Scientist: The target is the HIT domain of NitFhit, the nitrilase and fragile histidine triad fusion protein of Caenorhabditis elegans.

Its sequence is: GGLKFARFNIPADHIFYSTPHSFVFVNLKPVTDGHVLVSPKRVVPRLTDLTDAETADLFIVAKKVQAMLEKHHNVTSTTICVQDGKDAGQTVPHVHIHILPRRAGDFGD

The starting antibody Fv, with heavy (HC) and light (LC) chains each numbered sequentially, is: VH: EVQLVQSGAEVKKPGSSVKVSCKASGYTFLDSYMHWVRQAPGQGLEWIGEILVKYDWTNYNQKFKDRATLTVDKSTSTAYMELSSLRSEDTAVYYCARQLLDDGEDTPIDIWGQGTLVTVSS VL: DIQMTQSPSSVSASVGDRVTITCKASQGIGNDLAWYQQKPGKSPKLLIYADNKLASGVPSRFSDSGSGTDFTLTISSLQPEDFATYFCQQSDEDPITFGGGTKVEIK

Structure prediction before any mutation:
Amino acid sequence: GGLKFARFNIPADHIFYSTPHSFVFVNLKPVTDGHVLVSPKRVVPRLTDLTDAETADLFIVAKKVQAMLEKHHNVTSTTICVQDGKDAGQTVPHVHIHILPRRAGDFGD
Amino acid sequence: EVQLVQSGAEVKKPGSSVKVSCKASGYTFLDSYMHWVRQAPGQGLEWIGEILVKYDWTNYNQKFKDRATLTVDKSTSTAYMELSSLRSEDTAVYYCARQLLDDGEDTPIDIWGQGTLVTVSS
Amino acid sequence: DIQMTQSPSSVSASVGDRVTITCKASQGIGNDLAWYQQKPGKSPKLLIYADNKLASGVPSRFSDSGSGTDFTLTISSLQPEDFATYFCQQSDEDPITFGGGTKVEIK
Repeated sequence: GGLKFARFNIPADHIFYSTPHSFVFVNLKPVTDGHVLVSPKRVVPRLTDLTDAETADLFIVAKKVQAMLEKHHNVTSTTICVQDGKDAGQTVPHVHIHILPRRAGDFGD
Repeated sequence: EVQLVQSGAEVKKPGSSVKVSCKASGYTFLDSYMHWVRQAPGQGLEWIGEILVKYDWTNYNQKFKDRATLTVDKSTSTAYMELSSLRSEDTAVYYCARQLLDDGEDTPIDIWGQGTLVTVSS
Repeated sequence: DIQMTQSPSSVSASVGDRVTITCKASQGIGNDLAWYQQKPGKSPKLLIYADNKLASGVPSRFSDSGSGTDFTLTISSLQPEDFATYFCQQSDEDPITFGGGTKVEIK
């Protein structure tokens, strides 16, 4: 079946890539066109709770996804960010990396 | 046997606070969410919020965010819901309800406490 | 917030009748719907969740159908112990919301 993002079920048709440790899914509330999320499969809220293997896999997947999305969306820039902890704006208690393809003028100059 | 046993009924004056307890037994408390839901007399159910027990991670219905506080005591497997600045419309039965956290499995809110009647009268 | 609209608000039926209760979500919720039974003076009891999964101990006369926005709870042959109020609940998006309830009365 699908995978869990905190207590939420992510349907299989929203997941377009996964590894033994990580999965990549489309953001239901995108900030920009092509906004995707990369999360560990293990449900843990904080980046510092990841094992080294999970951390490495997570960021390697993020890099690969960035490259694919830049080509697909014909852009040359990407915002990659993690909001880790409630005070940093994390609203879902599950580690996730935001990948946002960017182009000139999408948030204004 | 999985049980959620709540504290007894309370009668409160407007402007005061109430703290309802919910003691869990028969399962691994740390591997769960505890939800809080209320039901005004003759009305439907209203979700107040949840706490992810292991991490003390709270998430509130925006309606209650400024007045509700969810906490846990992990050593006694007890969850608490505190509601402040009480009004007459806060009169309701307050329930705790668990949801197990299980990677890759559907886990509903499945076990509810017996409810705690909180009456707010002027 | 996702509004959950139940109908009818009440139904009166005889033992053995097929009873259907509908629940409409104000936006798509996939299969993130649960059904609860509540008897007077008691807490809600889970009946059905995700993909028509019956909770432990729930008789097979209870089923649900639907996806997206429109869901139906069916009691295939009403029994005397099924006198209760039934609520749907979505968990697709915060806040978790419930339908207004359907009271099933046995004639």

Colleague: Every structure and every change in binding discussed here is a prediction, not a measurement.

Scientist: The first step is LC S91->D in CDR-L3, where the serine only grazes target R7 and F8. What happens?

Colleague: The modelled interface deteriorates sharply, and the start remains the reference, the best design so far. No reliable binding arrangement emerges, so the new contacts are unknown. Perhaps the carboxylate is poorly placed to pair with the nearby arginine.

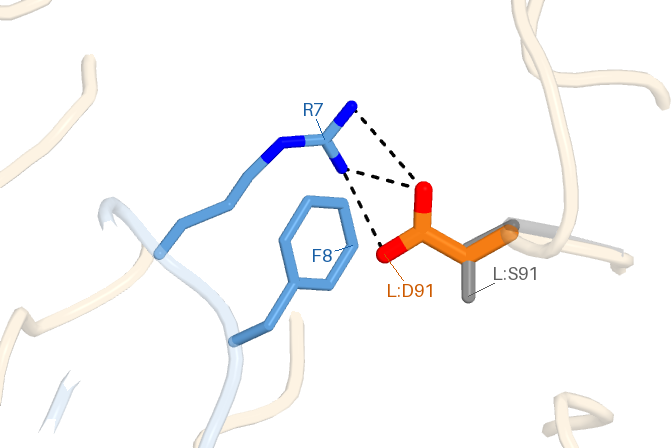
LC S91->D near target R7 and F8, with the old binder overlaid on the new pose, the old side chain gray, the new one orange and target residues blue. In every panel, a dashed line is a polar contact in that particular model; a bond that most other predictions lack is treated as absent in the text.

Scientist: What about HC W57->T? This CDR-H2 tryptophan lies against target G85, K86, Q90, T91 and P93.

Colleague: It is far inferior by the score, so tryptophan stays. Again the antibody cannot be placed with confidence. A small threonine probably cannot cover the stretch of target that the broad indole ring spans.

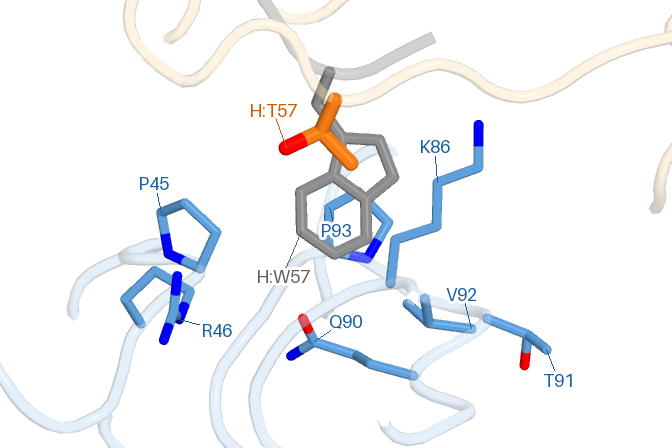
HC W57->T with target P45, K86, Q90, T91 and P93.

Scientist: Next door, HC T58 hydrogen-bonds to target K86 through both backbone and side chain. How does HC T58->D fare?

Colleague: The modelled interface improves, and this becomes the reference. Aspartate keeps the backbone bond and forms a salt bridge with K86, while HC D106 gains one with target K4. A negative charge likely suits the lysine better than a neutral hydroxyl does.

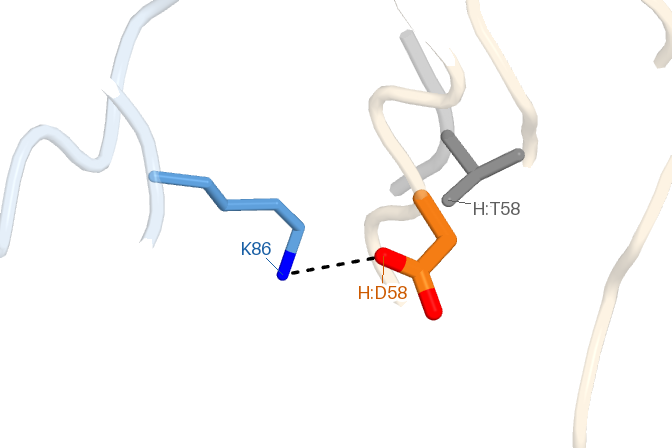
HC T58->D beside target K86.

Scientist: And LC D92->A, in CDR-L3, where the aspartate just brushes target F8?

Colleague: That is superior by the score and is carried forward. Alanine has equally little contact with F8, so the contacts don't explain the gain. One possibility is that it removes a charge with no partner.

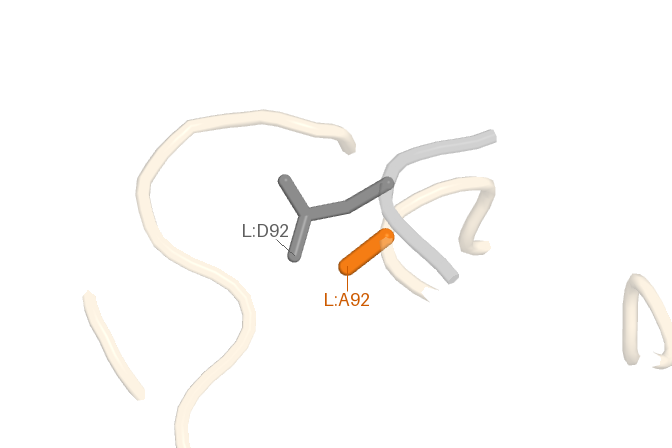
LC D92->A, with no target residue near enough to show.

Scientist: Suppose HC D58->T restores threonine where aspartate has its backbone bond and salt bridge to target K86.

Colleague: Then the modelled interface deteriorates, and aspartate is retained. Only the backbone bond survives, and packing is lost between HC W57 and target G85, LC E93 and target K29, and LC D94 and target F8. The reversal supports the idea that the charge pair matters.

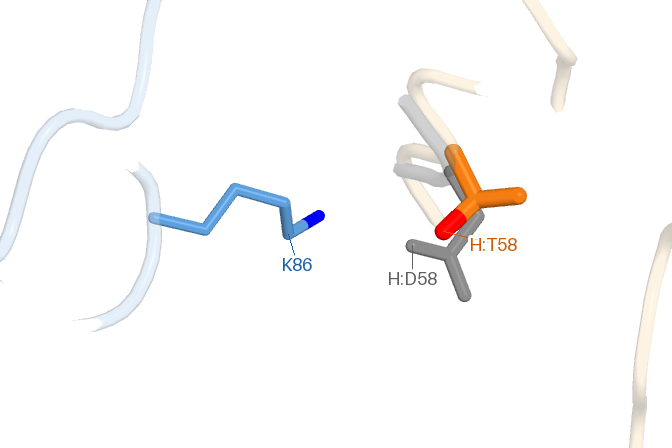
HC D58->T beside target K86.

Scientist: Now take HC D31->S/W57->F/D58->T. D31 in CDR-H1 has no lasting contact, W57 covers target P45, G85, K86, Q90 and P93, and D58 pairs with K86.

Colleague: The combination is far inferior by the score and is dropped. Serine finds no partner either. Phenylalanine sits on target Q90 through P93, leaving P45, G85 and K86, and threonine offers K86 only a hydrogen bond. HC E50 also stops packing against target R7. Less contact around K86 is a plausible cause, though the mutations' shares can't be separated.

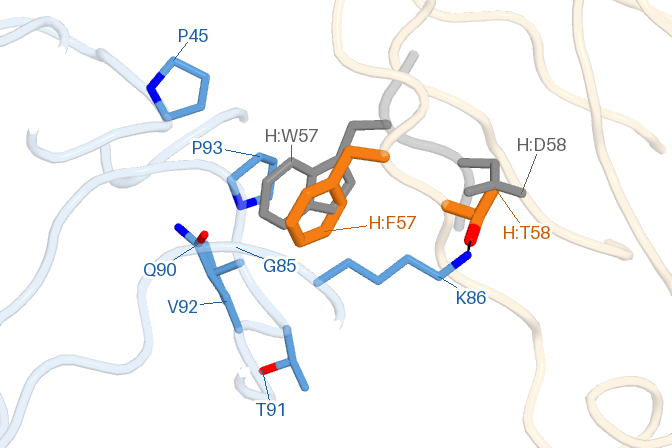
HC W57->F/D58->T with target P45, G85, K86 and Q90 through P93.

Scientist: In CDR-H3, HC E105 scarcely reaches target K4. What does HC E105->S do?

Colleague: The score is essentially unchanged, and so the reference stands. Serine is just as marginal a contact. HC H35 gains packing on target R7, while salt bridges from HC D106 to target K4 and LC E93 to target K29 disappear. The glutamate side chain seems to contribute little.

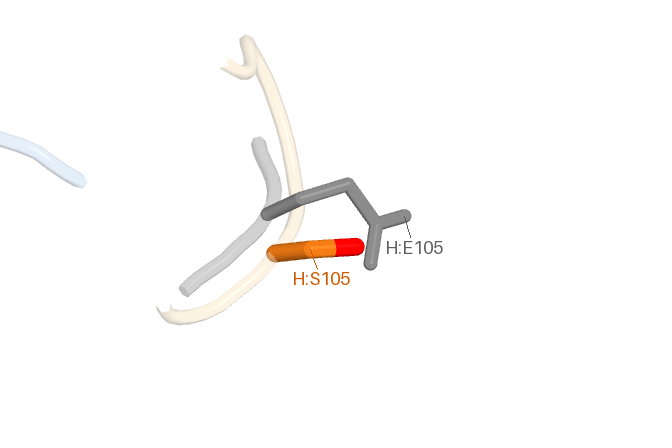
HC E105->S, with no target residue within drawing range.

Scientist: The next step joins HC L30->T/Q99->M with LC D51->A. HC Q99 in CDR-H3 grazes target R7, while the other two, in CDR-H1 and CDR-L2, have no consistent contact.

Colleague: The modelled interface improves, and all three enter the reference. Methionine now rests against R7, and the other two still make no steady contact. Its flexible, nonpolar chain may fit along the arginine, but this step alone can't assign it the credit. The gain comes despite losing the salt bridge from HC D106 to target K4.

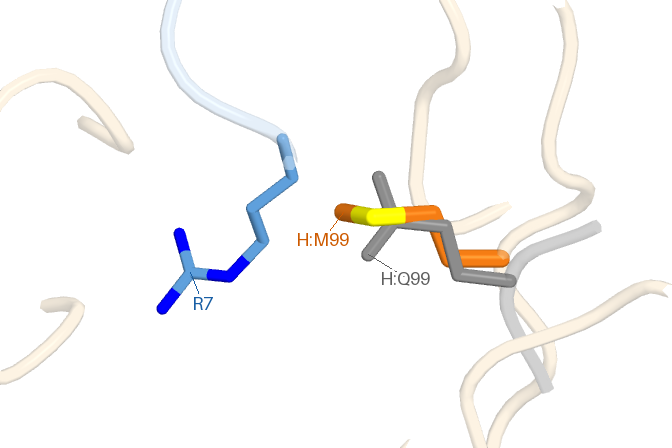
HC Q99->M beside target R7.

Scientist: What of HC G104->D? That CDR-H3 glycine lightly touches target G1, G2 and K4.

Colleague: It is slightly superior by the score and is kept. The aspartate has no stable contact itself, but the HC D102 backbone and HC T107 gain hydrogen bonds to target K4. The effect may be indirect, with the loop settling differently once its flexible glycine is replaced.

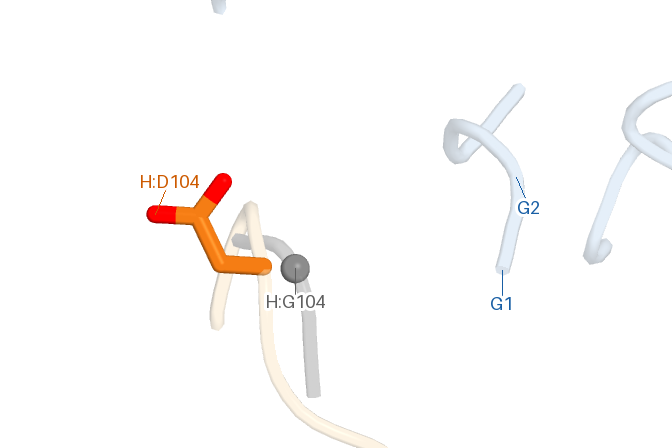
HC G104->D near target G1 and G2.

Scientist: Consider HC D103->E with LC S91->Y/A92->F. The CDR-H3 aspartate rests on target V43, and the LC pair skims target F8, with S91 also near R7.

Colleague: The modelled interface deteriorates a little, so none is adopted. Glutamate keeps the packing and adds a bond to the V43 backbone, phenylalanine reaches target L28, and tyrosine only brushes R7, F8 and N9. Losing HC E50's packing on R7 and HC T107's bond to target K4 may outweigh the additions.

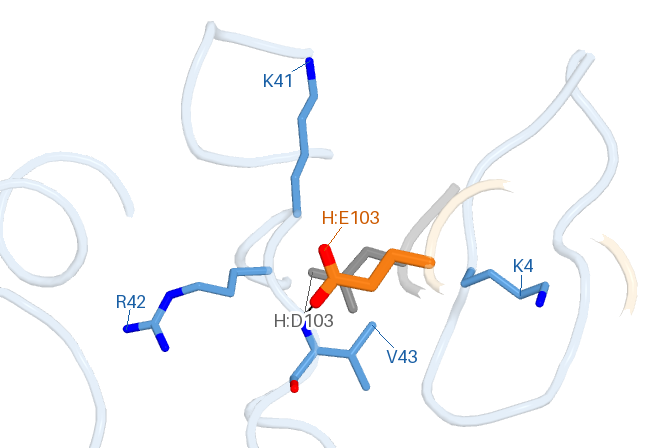
HC D103->E with target K4, K41, R42 and V43.

Scientist: HC Y55 in CDR-H2 leans on target P45. How does HC Y55->I compare?

Colleague: Slightly inferior by the score, which leaves tyrosine in place. Isoleucine still meets P45, and HC H35 and W57 even gain contacts, so the loss has no obvious source. A flat aromatic ring may simply fit proline better than a branched chain.

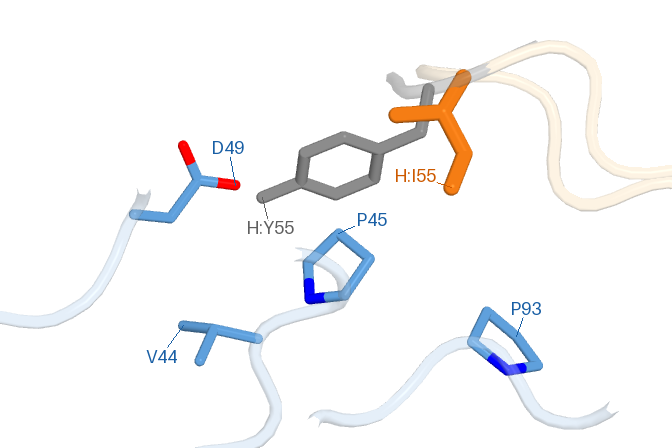
HC Y55->I with target V44, P45, D49 and P93.

Scientist: And LC A92->Y, replacing the alanine that hardly touches target F8?

Colleague: The score holds about level, and alanine stays. Tyrosine and its neighbour LC E93 both reach target L28, without evident benefit. There appears to be room for a ring here, but no need for one.

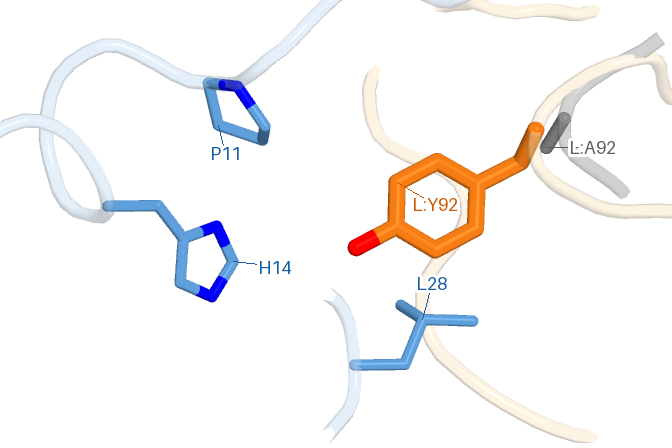
LC A92->Y with target P11, H14 and L28.

Scientist: LC D32 in CDR-L1 hydrogen-bonds to target N9. What follows from LC D32->N?

Colleague: A small deterioration of the modelled interface, so it isn't kept. Asparagine preserves the bond, and a few contacts appear elsewhere. A charged carboxylate might accept that hydrogen bond more strongly, though the contacts alone don't account for the result.

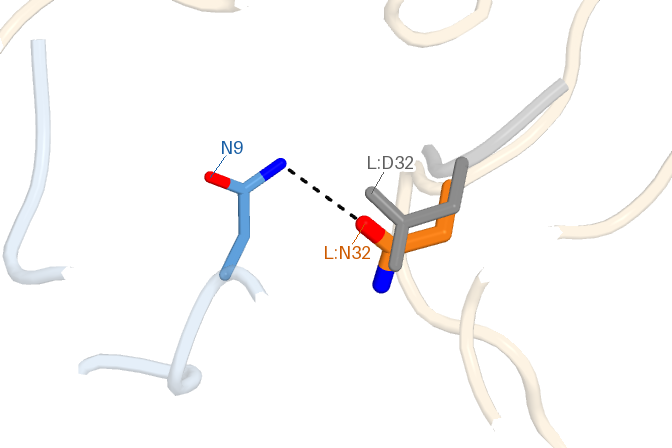
LC D32->N beside target N9.

Scientist: HC M99 lies along target R7. What if the mutation is HC M99->D?

Colleague: The design is inferior by the score, and methionine remains. Aspartate hardly reaches R7 and forms no salt bridge with it. The HC D102 and E105 backbones lose their bonds to target K4, and HC D103 leaves target V43, although HC D106 now pairs with K4. This position seems to favor nonpolar packing over an opposite charge.

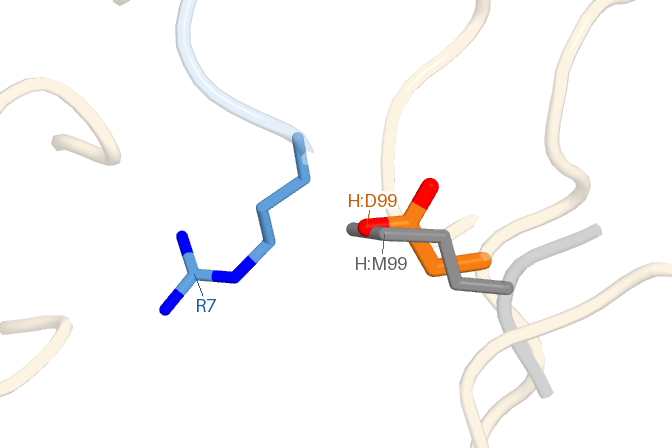
HC M99->D beside target R7.

Scientist: How about HC T107->N, where the CDR-H3 threonine hydrogen-bonds to target K4?

Colleague: It makes no appreciable difference to the score, and the reference keeps threonine. Asparagine also bonds to K4, though the HC D102 backbone no longer does. Either side chain can apparently offer the lysine an oxygen.

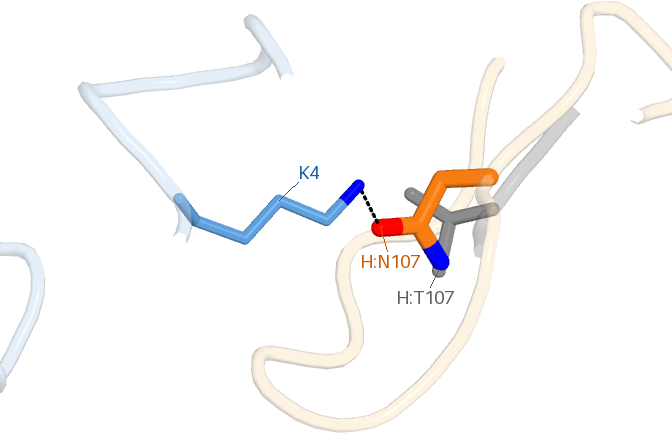
HC T107->N beside target K4.

Scientist: Take HC Y55->M with LC D32->T/D94->Q. The tyrosine contacts target P45, D32 bonds to target N9, and D94 in CDR-L3 forms a salt bridge with target R7 while resting on F8.

Colleague: Here the modelled interface deteriorates greatly, and the set is discarded. Methionine still meets P45, but threonine loses N9 and glutamine only grazes target R7, F8 and K29. HC E50's packing on R7 and HC D58's backbone bond to target K86 go too. The missing salt bridge is a likely contributor, but it isn't isolated.

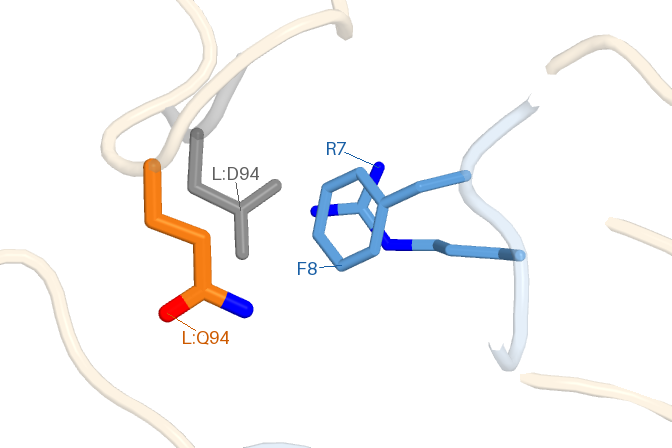
LC D94->Q with target R7 and F8.

Scientist: What about HC W57->F with LC A92->D/D94->Y? The tryptophan now covers target P45, K86, Q90 and P93, the alanine brushes F8, and the aspartate engages R7 and F8.

Colleague: By the score it is far inferior, and the reference is unchanged. Phenylalanine touches target Q90, T91 and P93 but gives up P45 and K86. LC D92 still only skims F8, and LC Y94 keeps F8 without the R7 salt bridge. Disturbing two contact patches together probably explains much of the drop.

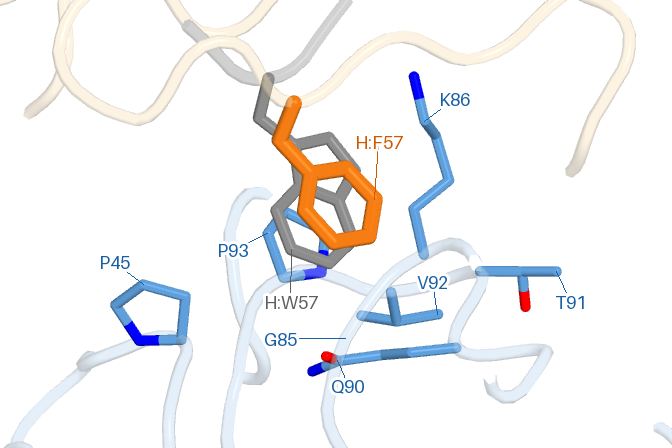
HC W57->F with target P45, K86, Q90, T91 and P93.

Scientist: And HC D103->E by itself, at the position resting on target V43?

Colleague: It scores about the same, so aspartate stays. Glutamate lies against target R42 and V43 and bonds to the V43 backbone, while LC D94 loses its packing on target F8. Either acid seems acceptable, which suggests that the small loss in the earlier combination involves its LC mutations.

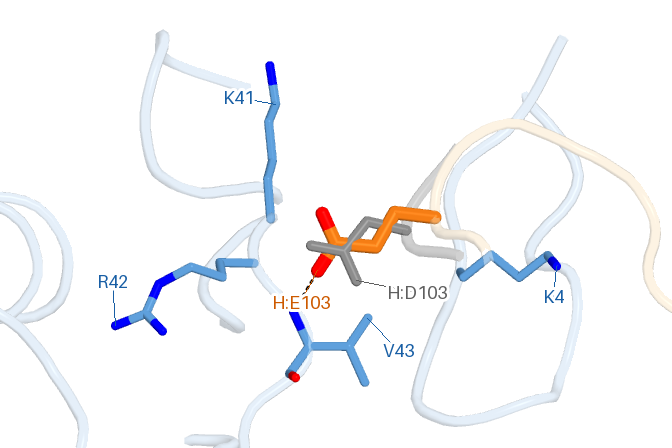
HC D103->E near target K4, K41, R42 and V43.

Scientist: Then there is HC W57->F/M99->Q with LC D32->E. These residues contact, respectively, the target patch of P45, K86, Q90 and P93, target R7, and target N9.

Colleague: The modelled interface deteriorates severely, and nothing is carried forward. Glutamate maintains the N9 bond, but glutamine scarcely meets R7, and phenylalanine again holds Q90, T91 and P93 without P45 or K86. Every design lacking the tryptophan fares far worse, which points to its larger ring, although phenylalanine never appears as a lone mutation.

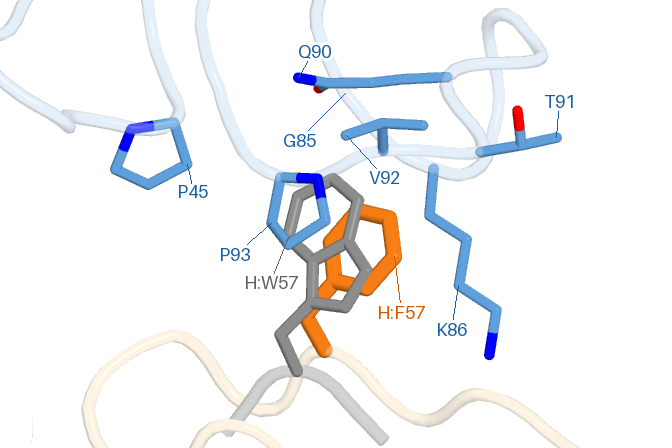
HC W57->F among target P45, G85, K86 and Q90 through P93.

Scientist: Which design ranks highest overall?

Colleague: The one carrying HC L30->T/T58->D/Q99->M/G104->D and LC D51->A/D92->A. It is far superior to the start by the score, and its interface is predicted with confidence.

Its sequence is: VH: EVQLVQSGAEVKKPGSSVKVSCKASGYTFTDSYMHWVRQAPGQGLEWIGEILVKYDWDNYNQKFKDRATLTVDKSTSTAYMELSSLRSEDTAVYYCARMLLDDDEDTPIDIWGQGTLVTVSS VL: DIQMTQSPSSVSASVGDRVTITCKASQGIGNDLAWYQQKPGKSPKLLIYAANKLASGVPSRFSDSGSGTDFTLTISSLQPEDFATYFCQQSAEDPITFGGGTKVEIK

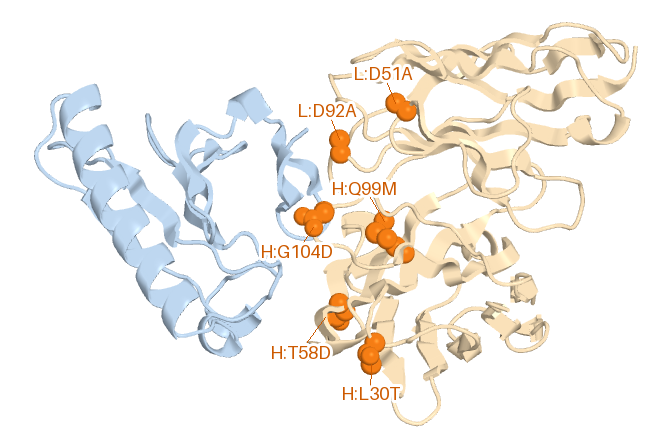
The whole final complex, with the target pale blue, the binder pale orange and side chains that differ from the start as orange spheres.

Scientist: So what does this target want from a binder?

Colleague: The predictions favor two main patches. In one, target R7 is enclosed by salt bridges from HC E50 and LC D94 and packing from HC Y33, HC M99 and LC I96. In the other, tryptophan at HC 57 spans target P45, K86, Q90 and P93, with aspartate at HC 58 pairing with K86 and HC L52 resting on P93.

Around these, they mildly prefer an aromatic ring at HC 55 for target P45 and aspartate at LC 32 for target N9, along with a CDR-H3 that offers oxygens to target K4 and packing to V43. HC 103, 105 and 107 tolerate the polar replacements tried, and LC 92 accepts alanine or tyrosine.

They disfavor shrinking HC W57, neutralizing HC D58 and, on evidence from combinations only, replacing LC D94. They also disfavor aspartate at LC 91, LC 92 or HC 99. Even on this positively charged site, a nearby arginine is not enough reason to add an acid, and extra contacts do not by themselves mean stronger predicted binding.